Mutating a nanobody against a DUF4926 domain-containing protein

The target was a DUF4926 domain-containing protein from Alphaproteobacteria, possibly a single domain of a longer chain.

Target sequence: MTERPVNEGERTATDAEGQMLREWDGVVLVRALKATAPGNCDAPPDEIPAGTRATAITLLDPERGLFDLECYLDAAGETYAFAHGVGADVRVVERIEDKKAVEI

Starting nanobody sequence: EVQLVESGGGLVQPGRSLTLSCAASGFSVGYYHMGWYRQAPGKQRELVAAISIRGTYYADSVKGRFTISRDNAKNSIYLQMNSLRPEDTALYYCARLPARAFFGPIVWGQGTQVTVSS

Predicted complex (target, then binder):
């Protein structure tokens, strides 16, 4: 199948398992990433560990597939810090569209 | 007690604008993903827009026409709806989103009706 050049992948970077990675996807980190900003956490860890749940908030660099990741530091998902990551750093587990009202 | 109270709905002609407001109490809107959903008669409730600490999301059907915003001082979020169409007719709900579905339930407001009709 034809692989797409960088400019066609600017919103559809590929995750570690070959799935499209889009802005506002729910992801899991497949490797540790350096924290880039504290979010609402006073003292974020230097590294955010593999297995951490996150949202791929914003595609920062379409050519690299680099995203700003909002990473959740507790089980309730209420404390977060930020990291930068590419598709190879994450696995997509949820699309934002799948948060449907009927699931309440 | 956590509460969300929507206001600003009404009957408007196609092409006009409305601003919806949502006042929150019992938590800070600045620490959560917040969103607007809508439900048209006979349809499932759908996400229209969402806002996090530093990002926004819009459904394709409203991109370029709707803008979500947050005012932390008033503990409120807003939905500016421009170029309204009959297809935007729905009951609009303010919502506090967990970051993803498995972080707990969505907290809902009561809804405010928007009707776009000539």
């Amino acid at each position: 199948m034809t692989e797409r050049p960088v400019n066609e992948g600017e919103r559809t970077a590929t995750d570690a398992e070959g799935q499209m990675l889009r802005e506002w996807d729910g992801v899991v980190l497949v490797r540790a990433l350096k924290a880039t900003a504290p979010g609402n956490c006073d003292a974020p860890p230097d590294e955010i560990p593999a297995g951490t749940r996150a949202t791929a908030i914003t595609l920062l660099d379409p050519e690299r597939g680099l995203f700003d990741l909002e990473c959740y530091l507790d089980a309730a998902g209420e404390t977060y810090a930020f990291a930068h990551g590419v598709g190879a750093d994450v696995r997509v587990v949820e699309r934002i569209e799948d948060k449907k009202a009927v699931e309440i | 007690e956590v509460q969300l109270v929507e206001s600003g709905g009404g009957l408007v002609q196609p092409g006009r604008s409305l601003t919806l407001s949502c006042a929150a109490s019992g938590f800070s809107v600045g620490y959560y993903h917040m969103g607007w959903y809508r439900q048209a008669p006979g349809k499932q409730r759908e996400l229209v827009a969402a806002i996090s600490i530093r990002g926004t999301y819009y459904a394709d059907s409203v991109k370029g026409r709707f803008t979500i915003s947050r005012d932390n001082a008033k503990n409120s979020i807003y939905l500016q709806m421009n170029s309204l169409r009959p297809e935007d007719t729905a009951l609009y709900y303010c919502a506090r989103l967990p970051a993803r579905a498995f972080f707990g339930p969505i907290v809902w407001g009561q809804g405010t009706q928007v009707t776009v009709s000539s």

The site on the target spanned strands bearing aromatic W24, Y72, Y80 and F82 and acidic D68, E70 and E94, along with helical I96 and nearby loops. Every structure and outcome here was computed rather than measured, with mutations judged by how a structure prediction model scored the interface. Each design was built on the current lead, initially the starting nanobody, and compared with it. Mutations always refer to the nanobody.

Y31W with S52M made the nanobody far less likely to bind, by the model. In CDR1, Y31 had rested against target N40 and made a backbone hydrogen bond to target Y80, while S52 in CDR2 lay against target W24. The mutant could not be placed reliably, so neither larger side chain could be singled out.

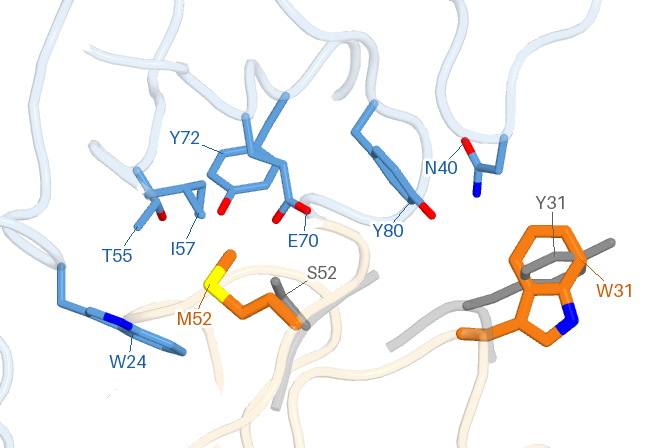
S52M and Y31W near target W24, N40 and Y80, with old side chains gray, new ones orange and target residues blue. Only one of the repeated predictions is pictured each time, with dashes for its possible hydrogen bonds; only those that persist from model to model count as bonds in the text.

Y31N and H33Q, both in CDR1, were superior by the score and gave a new lead. H33 had touched target W24 and hydrogen-bonded to target E70. Q33 did the same and also bonded to target T55 and Y72, plausibly because its flexible amide can both donate and accept hydrogen bonds. N31 largely gave up the tyrosine's contacts, while neighboring Y32 gained a hydrogen bond to target E78.

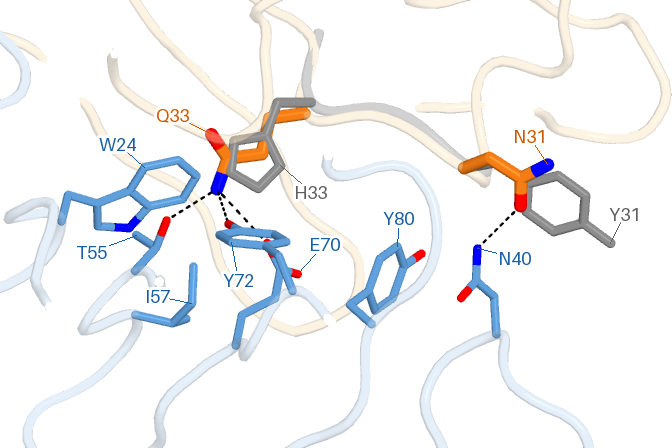
H33Q and Y31N with target W24, N40, T55, E70 and Y72.

I53V in CDR2, with L97R and R100G in CDR3, was predicted to strengthen binding, and all three were kept. V53 still lay against target Y80 and F82, and R97 reached target I96 where leucine had only grazed target K99. G100 surrendered the arginine's salt bridge to target E94 and its hydrogen bond to the target W24 backbone, and nanobody Q33 lost its bond to target E70. These contacts did not readily explain the gain.

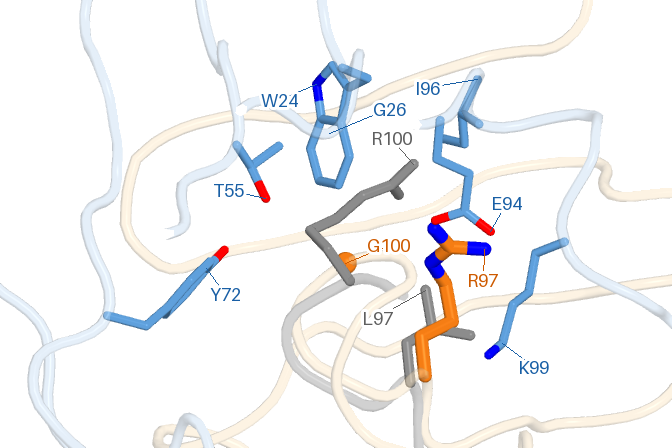
R100G and L97R with target W24, E94, I96 and K99.

S52Y alone was far inferior by the score. The serine had sat against target W24 and, in this lead, hydrogen-bonded to target E70. Tyrosine lost that bond and spread onto target T55, I57 and I96, while the nanobody shifted and its A50 and T56 let go of target W24. The ring was probably too large for the space.

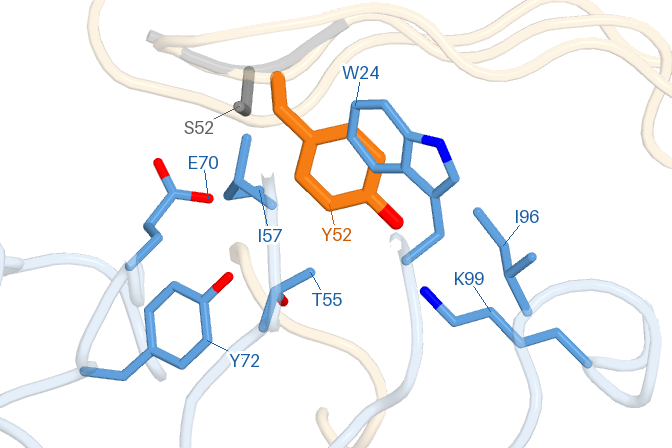
S52Y with target W24, T55, I57 and E70.

S52A, P98G and A99G together left predicted binding about the same and were not adopted. A52 stayed against target W24 without the bond to target E70. In CDR3, G98 lost the proline's contact with target K99, and G99 exchanged packing against target Y72 and G77 for a backbone-to-backbone hydrogen bond with that G77. Gains and losses may have cancelled.

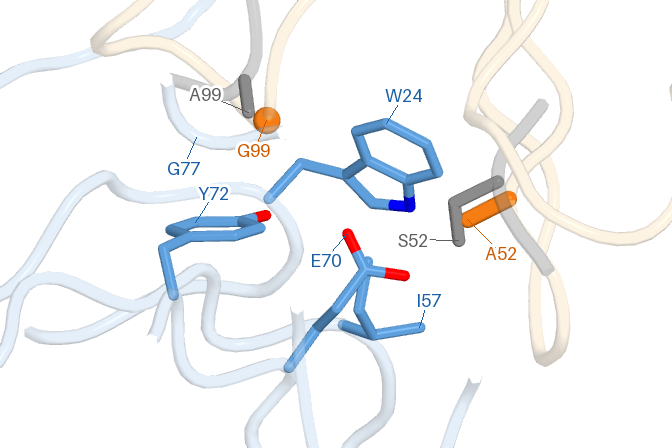
S52A and A99G with target W24, E70, Y72 and G77.

A50S, in CDR2, was predicted to weaken binding sharply. Serine touched target W24 just as alanine had, while in CDR3, A101 lost its backbone bond to target E94 and F102 met target G26. The contacts changed little for so large a drop. One possible cost was burying a hydroxyl against the tryptophan without a hydrogen-bond partner.

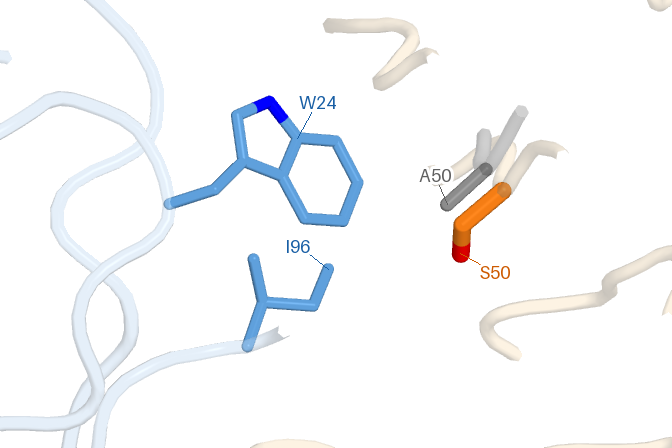
A50S with target W24 and I96.

With R54F in CDR2, the nanobody was less likely to bind, by the model. Phenylalanine preserved the contact with target F82 but could not replace the salt bridge to target D68, and some contacts changed elsewhere. Arginine seemed to suit this spot by offering a hydrocarbon stem to the ring and a positive tip to the acid.

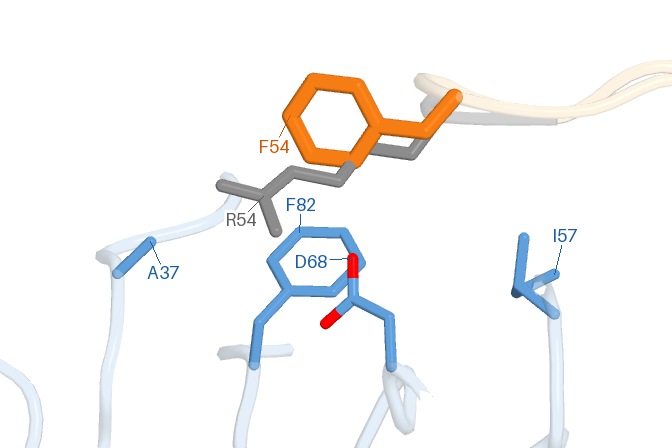
R54F with target D68 and F82.

G30W in CDR1 and A50M made little difference to the score, so the current lead stood. W30 kept the backbone hydrogen bond to target Y80, which needs no particular side chain. M50 held on to target W24 and extended to target I96, which nanobody R97 released. Set beside A50S, this suggested that nonpolar character mattered more than size at position 50.

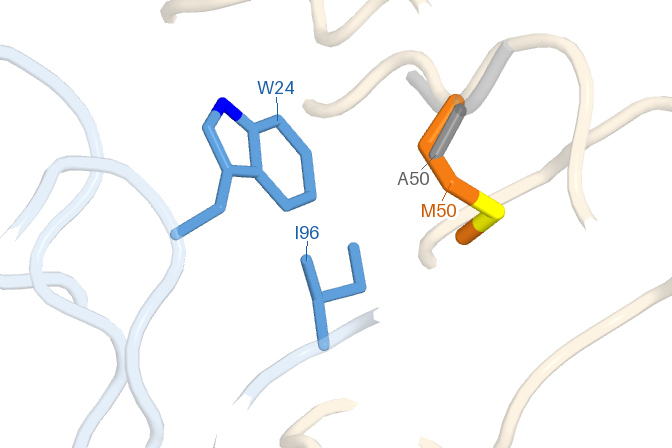
A50M with target W24 and I96.

The combination of S52G, R54K, A99S and F103L was far inferior by the score. The residues replaced had engaged much of the site, from target W24, E70 and D68 opposite CDR2 to target R53, Y72 and A75 through G77 under nanobody F103. No dependable arrangement emerged for the mutant, leaving the cause unresolved.

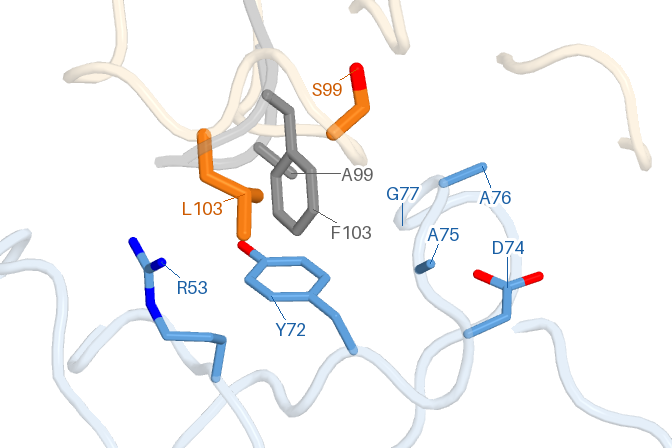
F103L and A99S with target R53, Y72 and G77.

N31S, S52A, A99G and A101G made the nanobody more likely to bind, by the model, and this design became the current lead. S31 formed a backbone hydrogen bond to target Y80, which asparagine had only brushed. A52 again kept target W24 without bonding to target E70, G99 again paired with the target G77 backbone, and G101 lost the alanine's hold on target E94. Elsewhere, nanobody Q33 regained target E70, and nanobody R54 made a backbone bond to target T58. Glycines may have let CDR3 settle differently, but no mutation was isolated, and S52A and A99G had brought no gain alongside P98G.

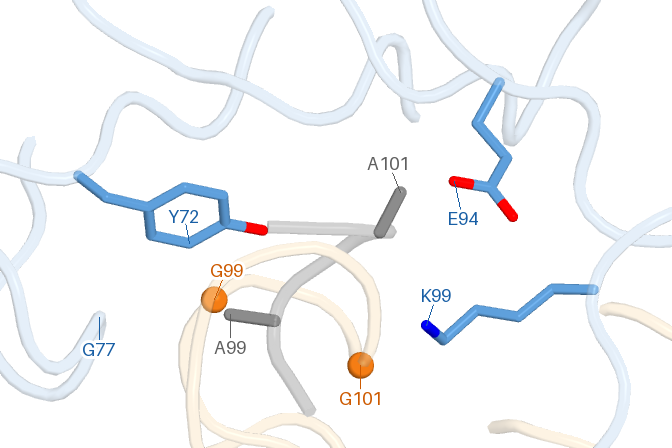
A99G and A101G with target Y72, G77, E94 and K99.

Y32L, Y57H, R96Y and G104Y were together predicted to weaken binding greatly. In CDR3, R96 had formed a salt bridge with target E78, whereas Y96 found no stable partner, and position 104 remained peripheral. L32 settled against target G77 and E78, and H57 in CDR2 offered target W24 and I96 a smaller, more polar ring. The missing salt bridge may have contributed, as may the lost bond from nanobody G99 to target G77.

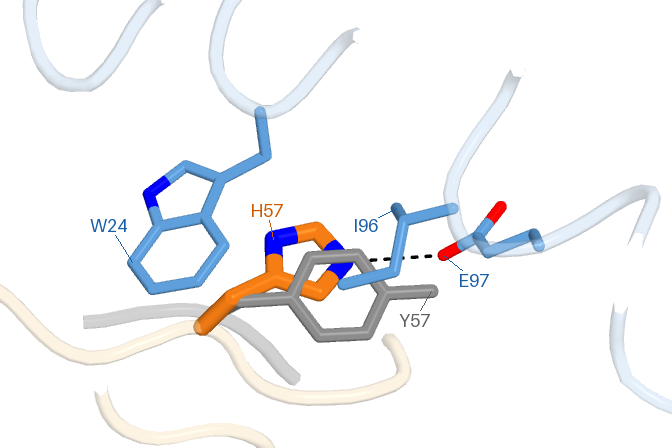
Y57H with target W24, I96 and E97.

Q33Y paired with F102H gave a design much less likely to bind, by the model. Q33 had hydrogen-bonded to target E70 and Y72, and F102 had nestled among target D25, G26, E94, R95, I96 and K99. Crowding at the first position or polarity at the second could have hurt, but the modelled complex was too uncertain to tell.

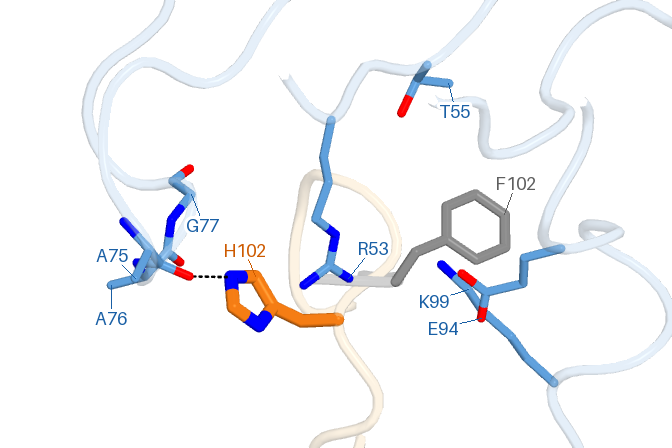
F102H with target R53, T55, E94 and K99.

R54E, G100A and G104D proved far inferior by the score. Glutamate put a negative charge where arginine had paired with target D68, and alanine added a methyl where the G100 backbone had bonded to target Y72. G104 had only skimmed target A76. Repulsion from the acidic site was a reasonable guess, though there was no trustworthy structure to support it.

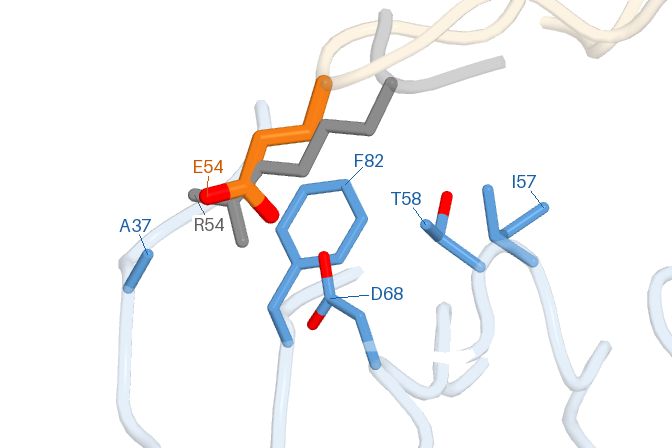
R54E with target T58, D68 and F82.

For Q33M, Y57W and G99Y, the prediction was much weaker binding. M33 still touched target W24 but lost the glutamine's hydrogen bonds, and W57 stayed against target W24 and I96. Y99 traded the backbone bond with target G77 for broad packing around target R53 and Y72. The nanobody moved, suggesting that added bulk was a poor substitute for well-placed polar bonds.

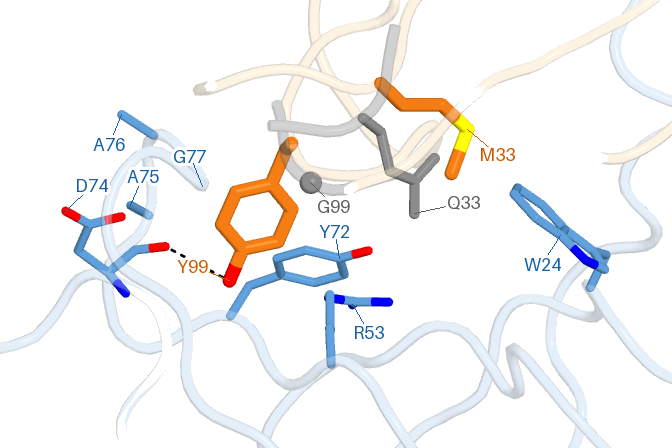
G99Y and Q33M with target W24, R53, Y72 and G77.

V53A on its own was superior by the score and was carried forward. By this stage the valine only grazed target Y80 and F82, and alanine was similarly aloof. Nanobody S31 lost its backbone bond to target Y80. No clear new contact at position 53 explained the gain, although removing a branched side chain may have eased the fit of CDR2.

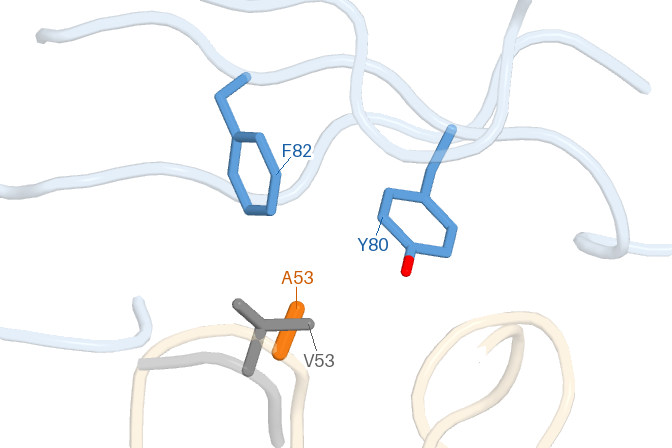
V53A with target Y80 and F82.

S31N with Q33R left the nanobody far less likely to bind, by the model. N31 lost the serine's backbone bond to target N40. R33 hydrogen-bonded to target T55 and Y72 but gave up target W24 and E70. The nanobody was displaced and its G100 lost the bond to target Y72, so arginine may have been too long here.

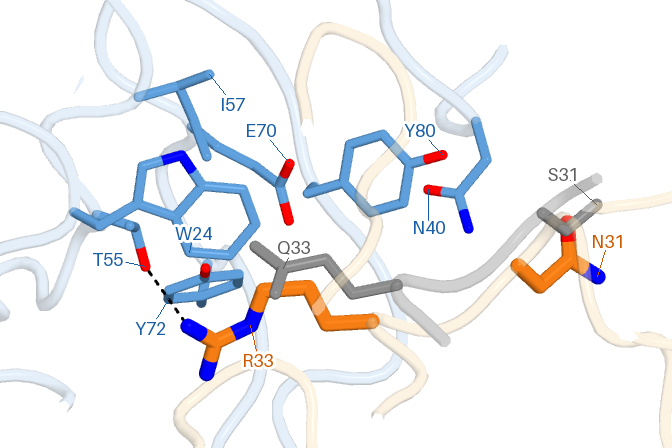
Q33R and S31N with target W24, N40, T55, E70 and Y72.

G30I, Q33R, A53S and I106V were predicted to weaken binding severely. Positions 30 and 106 had little contact before or after. R33 left the glutamine's partners for a salt bridge with target E94, and S53 bonded to target E70. The binding geometry changed, however, and nanobody G99 and G100 lost their backbone bonds, a loss that the new polar contacts apparently did not offset.

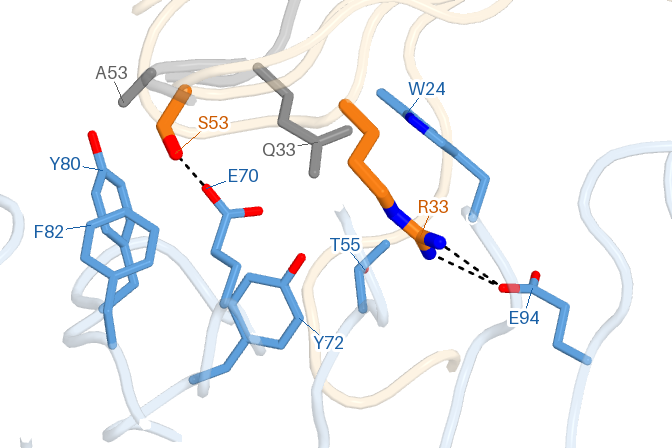
Q33R and A53S with target T55, E70, Y80 and E94.

Q33V alone was far inferior by the score. The short, nonpolar valine scarcely reached target W24, E70 and Y72 and could not form the amide's hydrogen bonds. As the nanobody shifted, its A50 left target W24 and its G99 lost target G77. This single mutation gave the clearest sign that Q33 helped hold the wider interface in position.

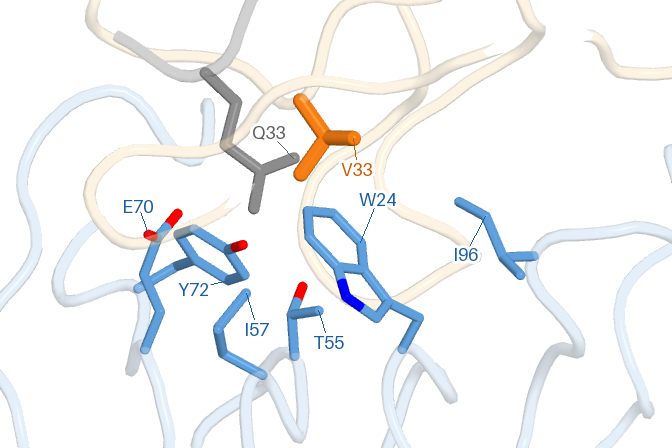
Q33V with target W24, E70 and Y72.

The best design overall was the lead produced by V53A, far superior to the start by the score and with a confidently predicted interface. Relative to the start, it carried Y31S, H33Q, S52A, I53A, L97R, A99G, R100G and A101G.

Final nanobody sequence: EVQLVESGGGLVQPGRSLTLSCAASGFSVGSYQMGWYRQAPGKQRELVAAIAARGTYYADSVKGRFTISRDNAKNSIYLQMNSLRPEDTALYYCARRPGGGFFGPIVWGQGTQVTVSS

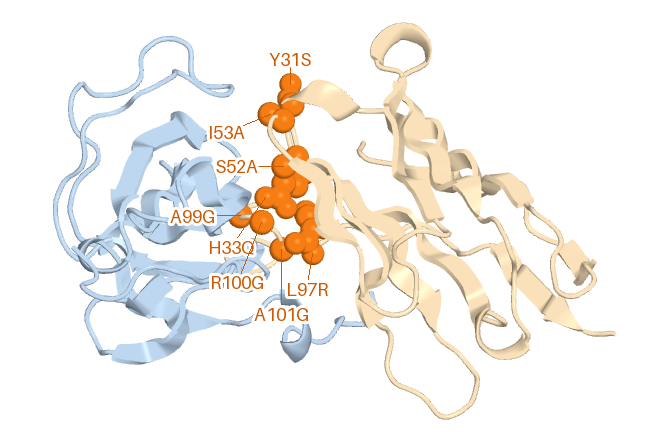
The final complex, with the target pale blue, the nanobody pale orange and side chains that differ from the start as orange spheres.

Against this target, the predictions favored glutamine at nanobody position 33, bonding to target E70 and Y72, and arginine at 54, bridging to target D68 beside target F82. Around target W24 they favored a nonpolar residue at nanobody position 50 and a small one at 52, with Y57 completing the packing and alanine preferred to valine at 53. In CDR3, the best design used glycines at 99 and 100 for backbone bonds to target G77 and Y72, and phenylalanines at 102 and 103 for broad packing, although these positions and 57 were only ever changed alongside others. The predictions argued against a bulky ring at 52, a hydroxyl at 50, losing the positive charge at 54, and every replacement tried for Q33.